Biochemist: What surface does this minibinder cover on its target, the chi subunit of DNA polymerase III from Nitrosomonadales?

The target sequence: MTSIGFYFNVVDKPALVNQLVQKALRQHRQATLYTSDEASANQLSESLWQFEPTAFNANVLAHHPFASRTPVLLTWQTEHMQQDDILINLQASQLTVFSRFKHLFELVGLEDEDKSEARKRFMFYRDRGYEIKSVDMLKKSI

The starting binder: QISKRSFTEEDFEKMKENFKKQISFLKEILSSPEVSSEEKLKMAELQARHLRRMLEAFDEIVNLN

Structure prediction before any mutation:
């Protein structure tokens, strides 16, 4: 059953994503990053490559020929999801395929619209009995 | 224990291993007929930029004398 983590009051989503990806890679895990569009996927991909000079955050888009041998994949299209380990949701919409993954991370920014949409997703998971852990990023440093 | 020297022998070995992985990854992409010339160039540019930043970080740390 998928375990769910909600990170609230995230000031810098790309920075948190990079930290979560580095942790996943240290644990020899796989991560799928679900973005809103191609432009944001490409921007996040470049950020992962450049985030920390001493790190190797190898990643490609999920439709790339190397996708099957790359642990970190980015997509804005659910039909290209081929992993079942970690899903990081960077969209506002409910992602029904999340249950295929062992772990789901939800990242909620400071804007009221983002919080409102995230509240709907939180209630959806809670009402269905999923285990949810919440972290308030304003009260915790990583 | 808590010192301003954050760069250790373990950090150096990690950087060397990551450098090797990055070169191997790039070689695999450049040699793959499945990858377009445009994508090969894009990946090479990203890899070159990252390698440059990695070397700059290493040089900065090594030159703390």
């Amino acid at each position: 059953m998928t375990s769910i983590g909600f990170y609230f009051n995230v000031v810098d989503k790309p920075a948190l994503v990079n930290q979560l990806v580095q942790k996943a890679l240290r644990q020899h895990r796989q991560a799928t990053l679900y973005t809103s569009d191609e432009a944001s996927a490409n921007q996040l991909s470049e950020s992962l490559w450049q985030f920390e000079p001493t790190a190797f955050n190898a990643n490609v888009l999920a439709h790339h020929p190397f996708a099957s041998r790359t642990p970190v994949l980015l997509t804005w299209q659910t039909e290209h999801m081929q992993q079942d380990d970690i899903l990081i949701n960077l969209q506002a919409s409910q992602l029904t395929v999340f249950s295929r993954f062992k772990h789901l991370f939800e990242l909620v920014g400071l804007e009221d619209e983002d919080k409102s949409e995230a509240r709907k997703r939180f209630m959806f998971y809670r009402d269905r009995g999923y285990e949810i852990k919440s972290v308030d990023m304003l009260k915790k440093s990583i | 224990q808590i010192s301003k020297r954050s760069f250790t022998e373990e950090d150096f070995e990690k950087m060397k291993e990551n450098f090797k992985k990055q070169i191997s990854f790039l070689k695999e992409i450049l040699s793959s007929p499945e990858v377009s010339s445009e994508e090969k160039l894009k990946m090479a540019e990203l890899q070159a930029r990252h390698l440059r930043r990695m070397l700059e970080a290493f040089d900065e740390i090594v030159n703390l004398n």

Structural biologist: It lays two helices and their connecting loop across a target helix bearing Glu46, Trp49 and Gln50, and across loops bearing Pro53, Thr54, Phe56, His64, Pro65, Phe66 and Arg69. All the structures and binding outcomes here come from computation, not measurement. Each variant edits the current lead, initially the starting binder, and its edits carry forward only if it takes over.

Biochemist: Does Arg53Tyr, in the binder's second helix, impair binding?

Structural biologist: No, predicted binding stays about the same. Arginine hydrogen-bonds to the backbone of target Gln50, whereas tyrosine rests against target Gln50, Glu52 and Pro53. Binder Phe7, Asp11 and Met15 also gain contacts, so packing may offset the lost bond.

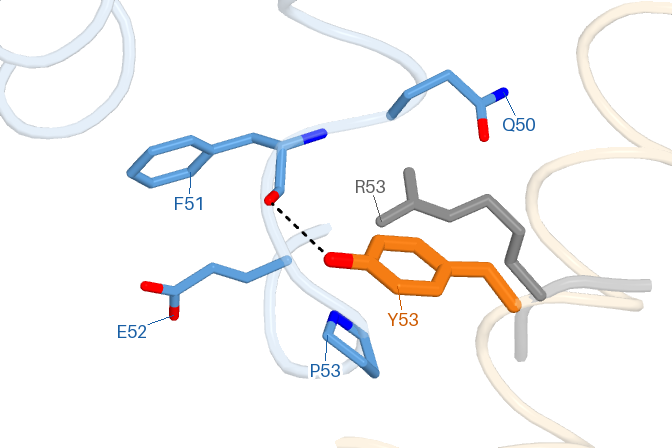
Arg53Tyr near target Gln50, Glu52 and Pro53, with the old side chain gray, the new one orange and target residues blue. Here and below, any dashes link polar atoms that lie close in one sampled model; the text follows the consensus of the predictions, so the two can differ.

Biochemist: How do Glu28Phe, Glu39Asp and Arg49Gln together alter the interaction?

Structural biologist: The predicted interaction is diminished, with no reliable placement for the binder. Glu28, in the first helix, forms a salt bridge with target Arg69. In the second, Glu39 hydrogen-bonds to target His64 and Arg49 pairs with target Glu46. Removing two charges and shortening another side chain could disturb any of these.

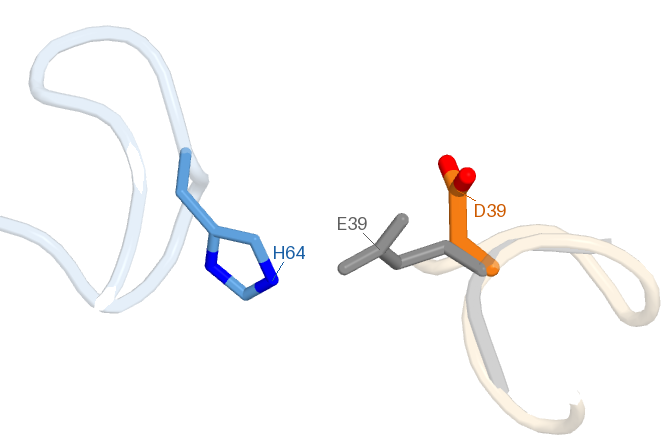
Glu39Asp beside target His64, overlaid on the earlier design's pose.

Biochemist: Does Glu28Phe with Lys42Asn, in the second helix, hold the target more firmly than the current lead?

Structural biologist: No, less firmly in the prediction, and the pose is uncertain. Glu28 touches target Phe66 as well as Arg69, while Lys42 only grazes target Asn42. Phenylalanine cannot form the salt bridge, a plausible cost in both variants carrying it, though neither isolates it.

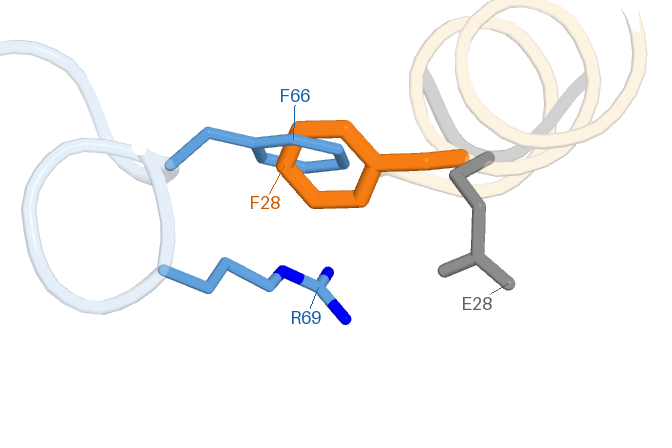
Glu28Phe near target Phe66 and Arg69, overlaid on the earlier design's pose.

Biochemist: Do Met15Tyr in the first helix and Glu34Asp in the connecting loop impair binding?

Structural biologist: No, computed binding is left intact. Tyrosine keeps methionine's contact with target Thr54, and aspartate keeps glutamate's with target Pro65. Binder Leu46 and Met54 gain contacts, without evident benefit.

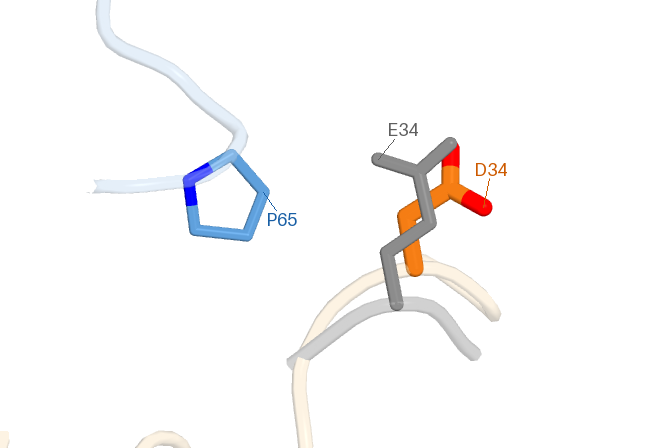
Glu34Asp beside target Pro65.

Biochemist: What do Gln22Lys in the first helix and Leu46His in the second do to the interaction?

Structural biologist: They leave the predicted interaction roughly unaltered, though an unreliable pose makes that doubtful. In the current lead, Gln22 touches target Phe56, and Leu46 lies against target Glu46 while its backbone hydrogen-bonds to target Gln50. What the replacements touch is unknown.

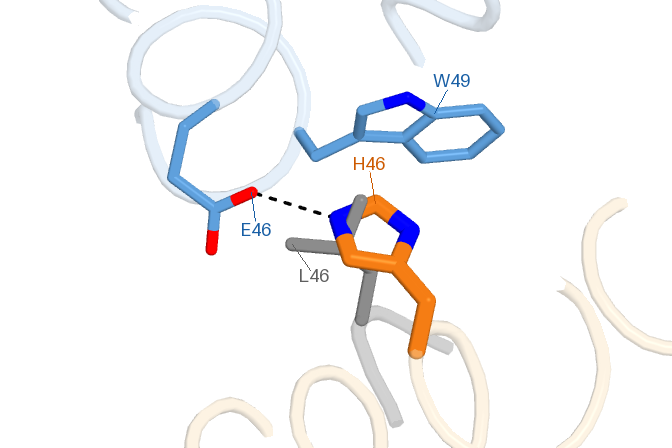
Leu46His near target Glu46 and Trp49.

Biochemist: Is the target bound more firmly with Leu46Ile and His50Glu, both in the second helix?

Structural biologist: No, the model has it bound less firmly, with no dependable pose. His50 hydrogen-bonds to the backbone of target Trp49 and Ala55 and touches target Pro53. Isoleucine preserves leucine's hydrophobic character, but glutamate would bring negative charge near backbone carbonyls, making it the likelier culprit.

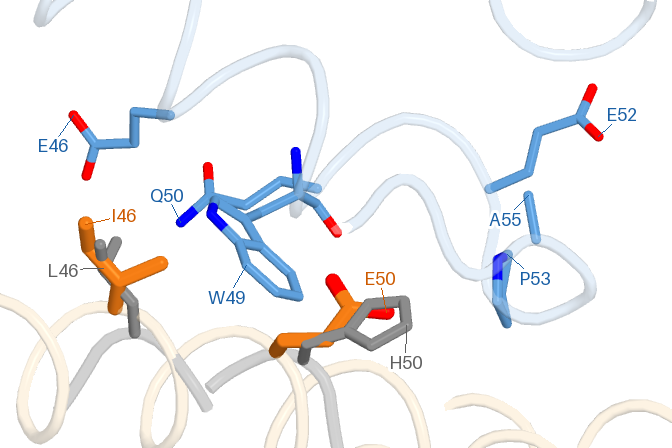
His50Glu and Leu46Ile near target Glu46, Trp49, Gln50, Pro53 and Ala55.

Biochemist: Do Met15Leu and Arg49His impair binding?

Structural biologist: Yes, predicted binding is impaired, and the binder's position is unresolved. Met15 contacts target Thr54, and Arg49 pairs with target Glu46. Histidine is shorter than arginine and mostly uncharged, so it may fail to sustain that salt bridge.

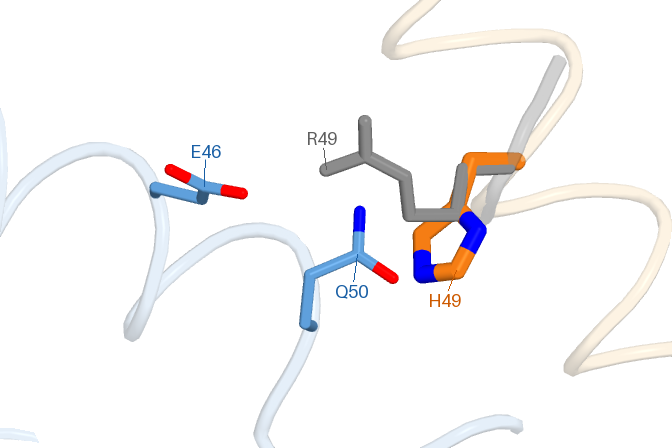
Arg49His near target Glu46 and Gln50, overlaid on the earlier design's pose.

Biochemist: How does the interaction change with Met15Asp and Asn18Arg in the first helix, plus Gln47Lys in the second?

Structural biologist: It is predicted to weaken, and no trustworthy pose emerges. Met15 touches target Thr54, Asn18 hydrogen-bonds to that residue's backbone, and Gln47 lies against target Trp49. All three become charged at uncharged sites, where shedding water may be costly.

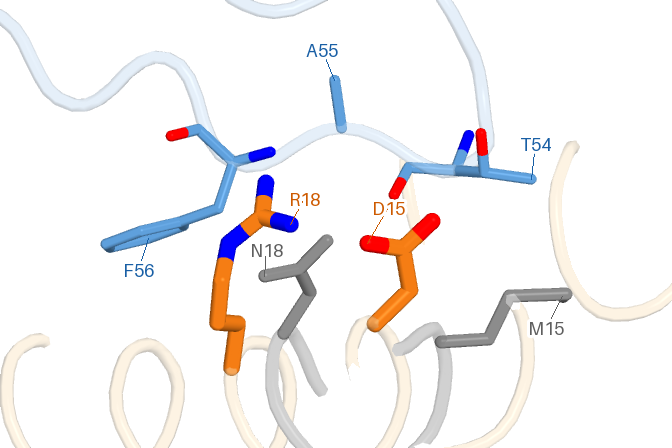
Asn18Arg and Met15Asp near target Thr54, Ala55 and Phe56, overlaid on the earlier design's pose.

Biochemist: Does Ile29Lys, late in the first helix, give a firmer hold?

Structural biologist: No, a looser one by prediction, without a credible pose. Ile29 sits against the ring of target Phe66. This edit stands alone, which suggests that the site prefers a hydrophobic side chain to a long, charged one.

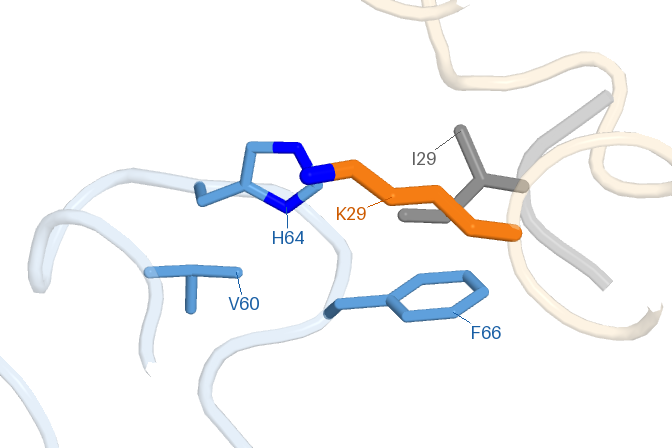
Ile29Lys near target Val60, His64 and Phe66.

Biochemist: Does Lys42Arg impair binding?

Structural biologist: No, it greatly improves predicted binding, and this variant becomes the current lead. Lysine only brushes target Asn42, and arginine brushes target Asn42 and Ser45. Its broad guanidinium group can suit such polar neighbours, but these faint contacts don't explain so large a gain.

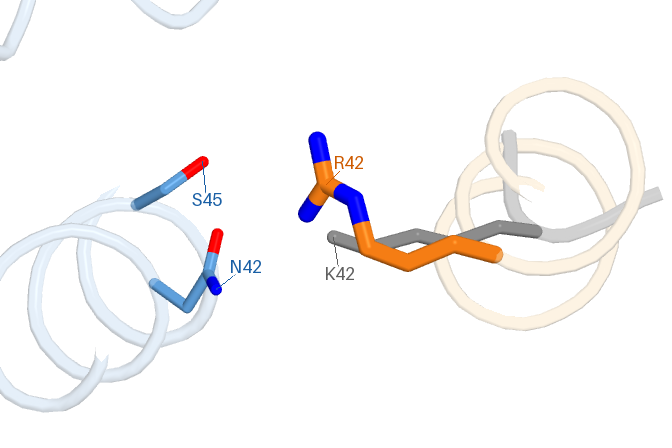
Lys42Arg near target Asn42 and Ser45.

Biochemist: How do Arg53Glu and Met54Ala, neighbours in the second helix, alter the interaction?

Structural biologist: The computed interaction is diminished. Glutamate loses arginine's hydrogen bond to the backbone of target Gln50 and scarcely reaches that residue. Alanine still touches target Pro53 but loses methionine's contact with target Thr54, as does binder Met15. Unlike the earlier tyrosine variant, this one seems to offer no compensating packing.

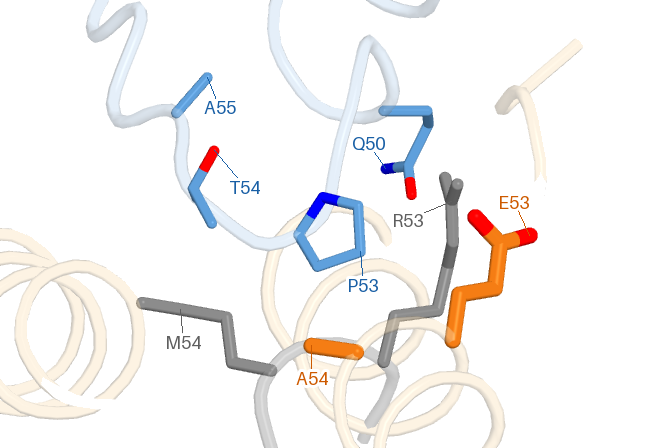
Arg53Glu and Met54Ala near target Gln50, Pro53 and Thr54.

Biochemist: Is the hold firmer with Gln22Asn and Phe25Met in the first helix and Ala57Leu in the second?

Structural biologist: No, it is modelled as about equally firm. The shorter Asn22 keeps target Phe56 but loses target Trp49. Met25 touches both rings, as phenylalanine does, and adds target Ala58, while Leu57 keeps alanine's contact with target Pro53. A flexible hydrophobic chain can apparently stand in for the ring at position 25.

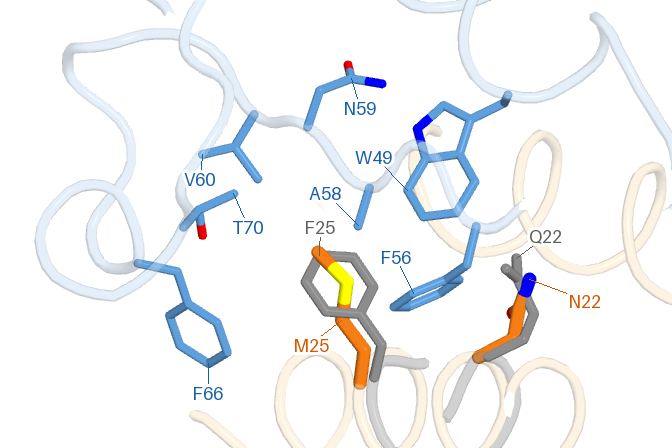
Phe25Met and Gln22Asn near target Trp49, Phe56 and Ala58.

Biochemist: Do Lys14Ile, in the first helix, and Arg53Lys impair binding?

Structural biologist: No, they improve predicted binding, and both enter the current lead. Lys14 has no steady target contact, whereas isoleucine meets target Thr54, whose methyl group suits it. Lys53 preserves the hydrogen bond to the backbone of target Gln50, and binder His50 shifts a backbone bond from target Trp49 to Glu52. The new packing may help, but neither edit is isolated.

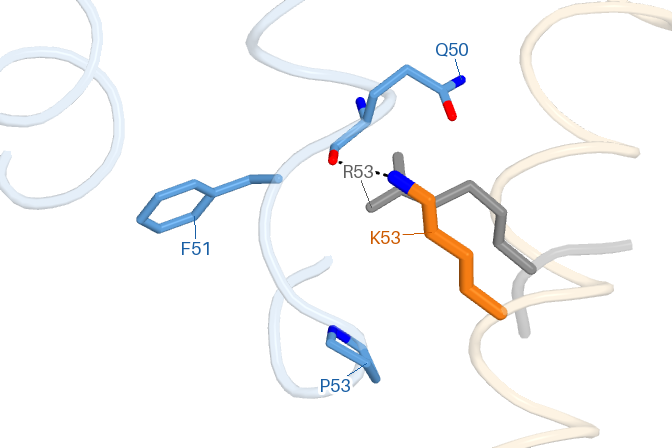
Arg53Lys near target Gln50, Phe51 and Pro53.

Biochemist: What do Gln22His, Arg49Lys and His50Gln do to the interaction?

Structural biologist: The modelled interaction is enhanced, making this the current lead. His22 keeps glutamine's contacts with target Trp49 and Phe56, now ring against ring. Lys49 retains the salt bridge to target Glu46 and adds contact with target Gln50. Binder Gln50 still touches target Trp49 and Gln50 but gives up histidine's backbone bonds, while Asn18 gains one to target Pro53. Other contacts disappear, so the source of the gain is unclear.

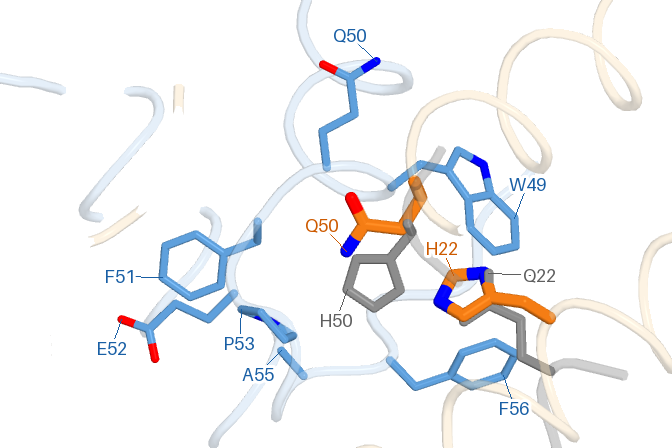
His50Gln and Gln22His near target Trp49, Gln50, Glu52, Ala55 and Phe56.

Biochemist: Do Met15Ile and Gln50Arg leave the target bound more firmly?

Structural biologist: No, about as firmly in the prediction. Isoleucine keeps methionine's contacts with target Pro53 and Thr54. Arginine adds hydrogen bonds to the backbone of target Trp49, Phe51, Glu52 and Ala55. The cost of burying its charge may cancel their benefit.

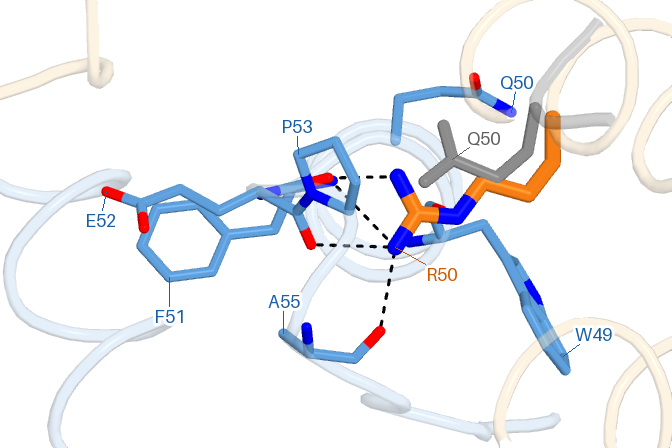
Gln50Arg near target Trp49, Phe51, Glu52 and Ala55.

Biochemist: Do Arg5Asp, in the binder's opening loop, Phe25Ile and Lys49Val impair binding?

Structural biologist: Yes, predicted binding is severely impaired, and the pose is indeterminate. Arg5 skims target Glu52 and Thr54, Phe25 contacts target Trp49 and Phe66, and Lys49 pairs with target Glu46. Aspartate could repel that Glu52, isoleucine may not span the rings, and valine cannot form a salt bridge. Any of these could contribute.

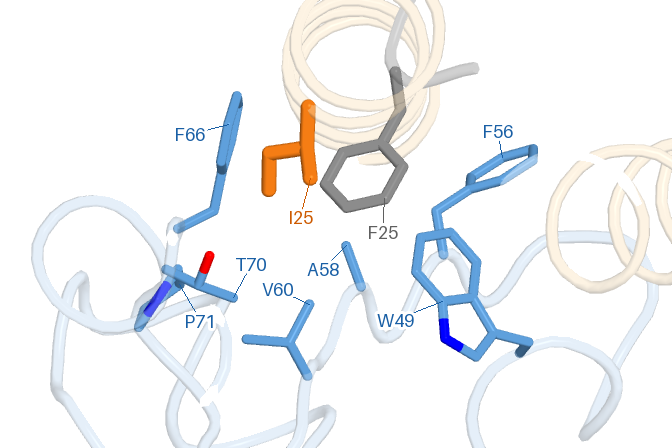
Phe25Ile near target Trp49, Phe56 and Phe66.

Biochemist: How does His22Tyr alter the interaction?

Structural biologist: The predicted interaction is diminished. Tyrosine keeps histidine's contacts with target Trp49 and Phe56 and adds a hydrogen bond to the backbone of target Ala55. Other contacts form too, but binder Glu34 loses a salt bridge with target Arg69, and binder Gln50 leaves target Trp49. The larger ring may nudge the binder into a poorer fit.

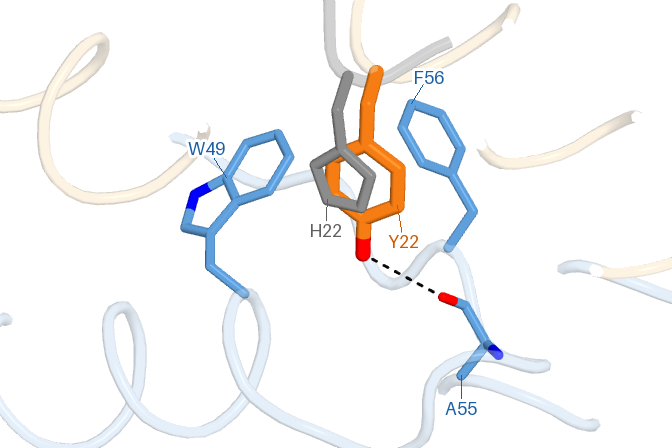
His22Tyr near target Trp49, Ala55 and Phe56.

Biochemist: Is the target held more firmly with Ile29Val, Leu46Ile and Gln50Met?

Structural biologist: Yes, more firmly by prediction, and all three join the current lead. Valine keeps the contact with target Phe66. Ile46 stays against target Glu46, adds hydrophobic contact with target Trp49 and regains the backbone bond to target Gln50. Met50 touches target Gln50 but no longer Trp49, and Glu28 replaces Glu34 as target Arg69's partner. The credit can't be divided, though isoleucine's presence here strengthens the earlier suspicion of His50Glu.

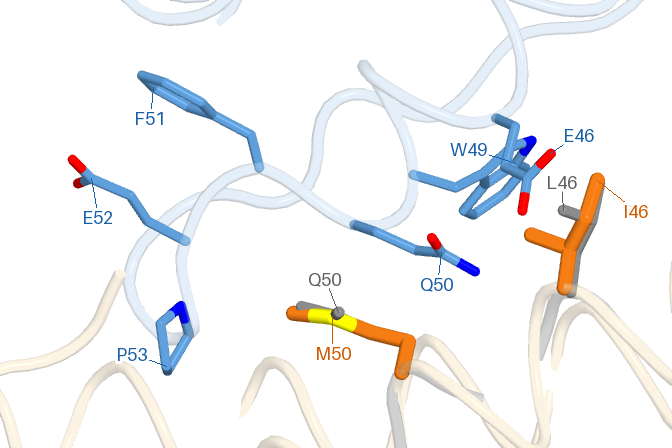
Gln50Met and Leu46Ile near target Glu46, Trp49 and Gln50.

Biochemist: Do Asn18Pro, Val29Ala and Glu34Gln impair binding?

Structural biologist: Yes, computed binding falls sharply, and the binder can't be placed reliably. Asn18 hydrogen-bonds to the backbone of target Pro53 and Thr54, whereas proline cannot donate such bonds and tends to kink helices. Alanine offers target Phe66 less surface than valine, and glutamine removes a charge beside target Pro65. Proline is my main suspect, though it isn't isolated.

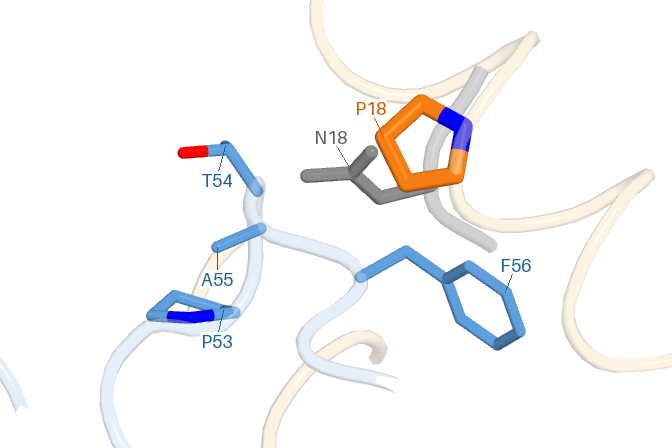
Asn18Pro near target Pro53, Thr54 and Phe56.

Biochemist: Which design is best overall?

Structural biologist: The one carrying Lys14Ile, Gln22His, Ile29Val, Lys42Arg, Leu46Ile, Arg49Lys, His50Met and Arg53Lys. Its predicted binding is far better than the starting binder's, and its modelled interface is confident.

Its sequence: QISKRSFTEEDFEIMKENFKKHISFLKEVLSSPEVSSEEKLRMAEIQAKMLRKMLEAFDEIVNLN

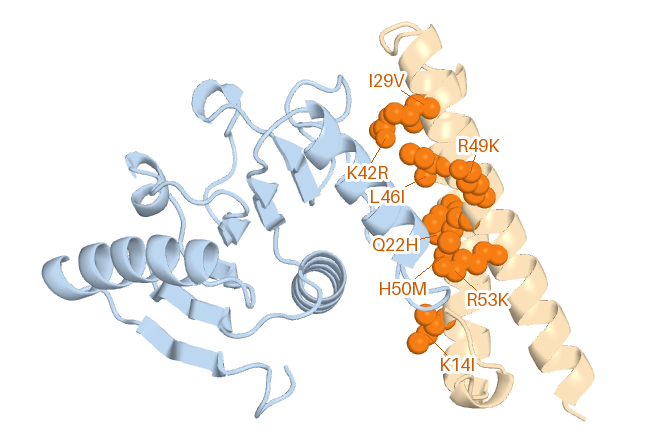
The final complex, with the target pale blue, the binder pale orange and side chains that differ from the start as orange spheres.

Biochemist: So what does this target want from a binder?

Structural biologist: The predictions favor hydrophobic cover for its exposed rings. Binder Phe25 and Val29 meet target Phe66, while His22, Phe25 and Ile46 meet target Trp49, with His22 also covering target Phe56. Along target Pro53 and Thr54, they favor nonpolar side chains at binder positions 14, 15 and 54, with Asn18 bonding to the backbone.

Around that packing, they favor an acid at binder position 28 for target Arg69, Glu39 for target His64, lysine or arginine at 49 for target Glu46, and Lys53 for the backbone of target Gln50. Arginine at 42 gives the clearest single gain, although its contacts don't say why.

The predictions argue against lysine at 29 and tyrosine in place of His22. Less certainly, because these edits come in groups, they disfavor acids at 50 or 53, proline at 18, and losing the charge at 28 or 49. Extra hydrogen bonds alone are no guarantee of better predicted binding.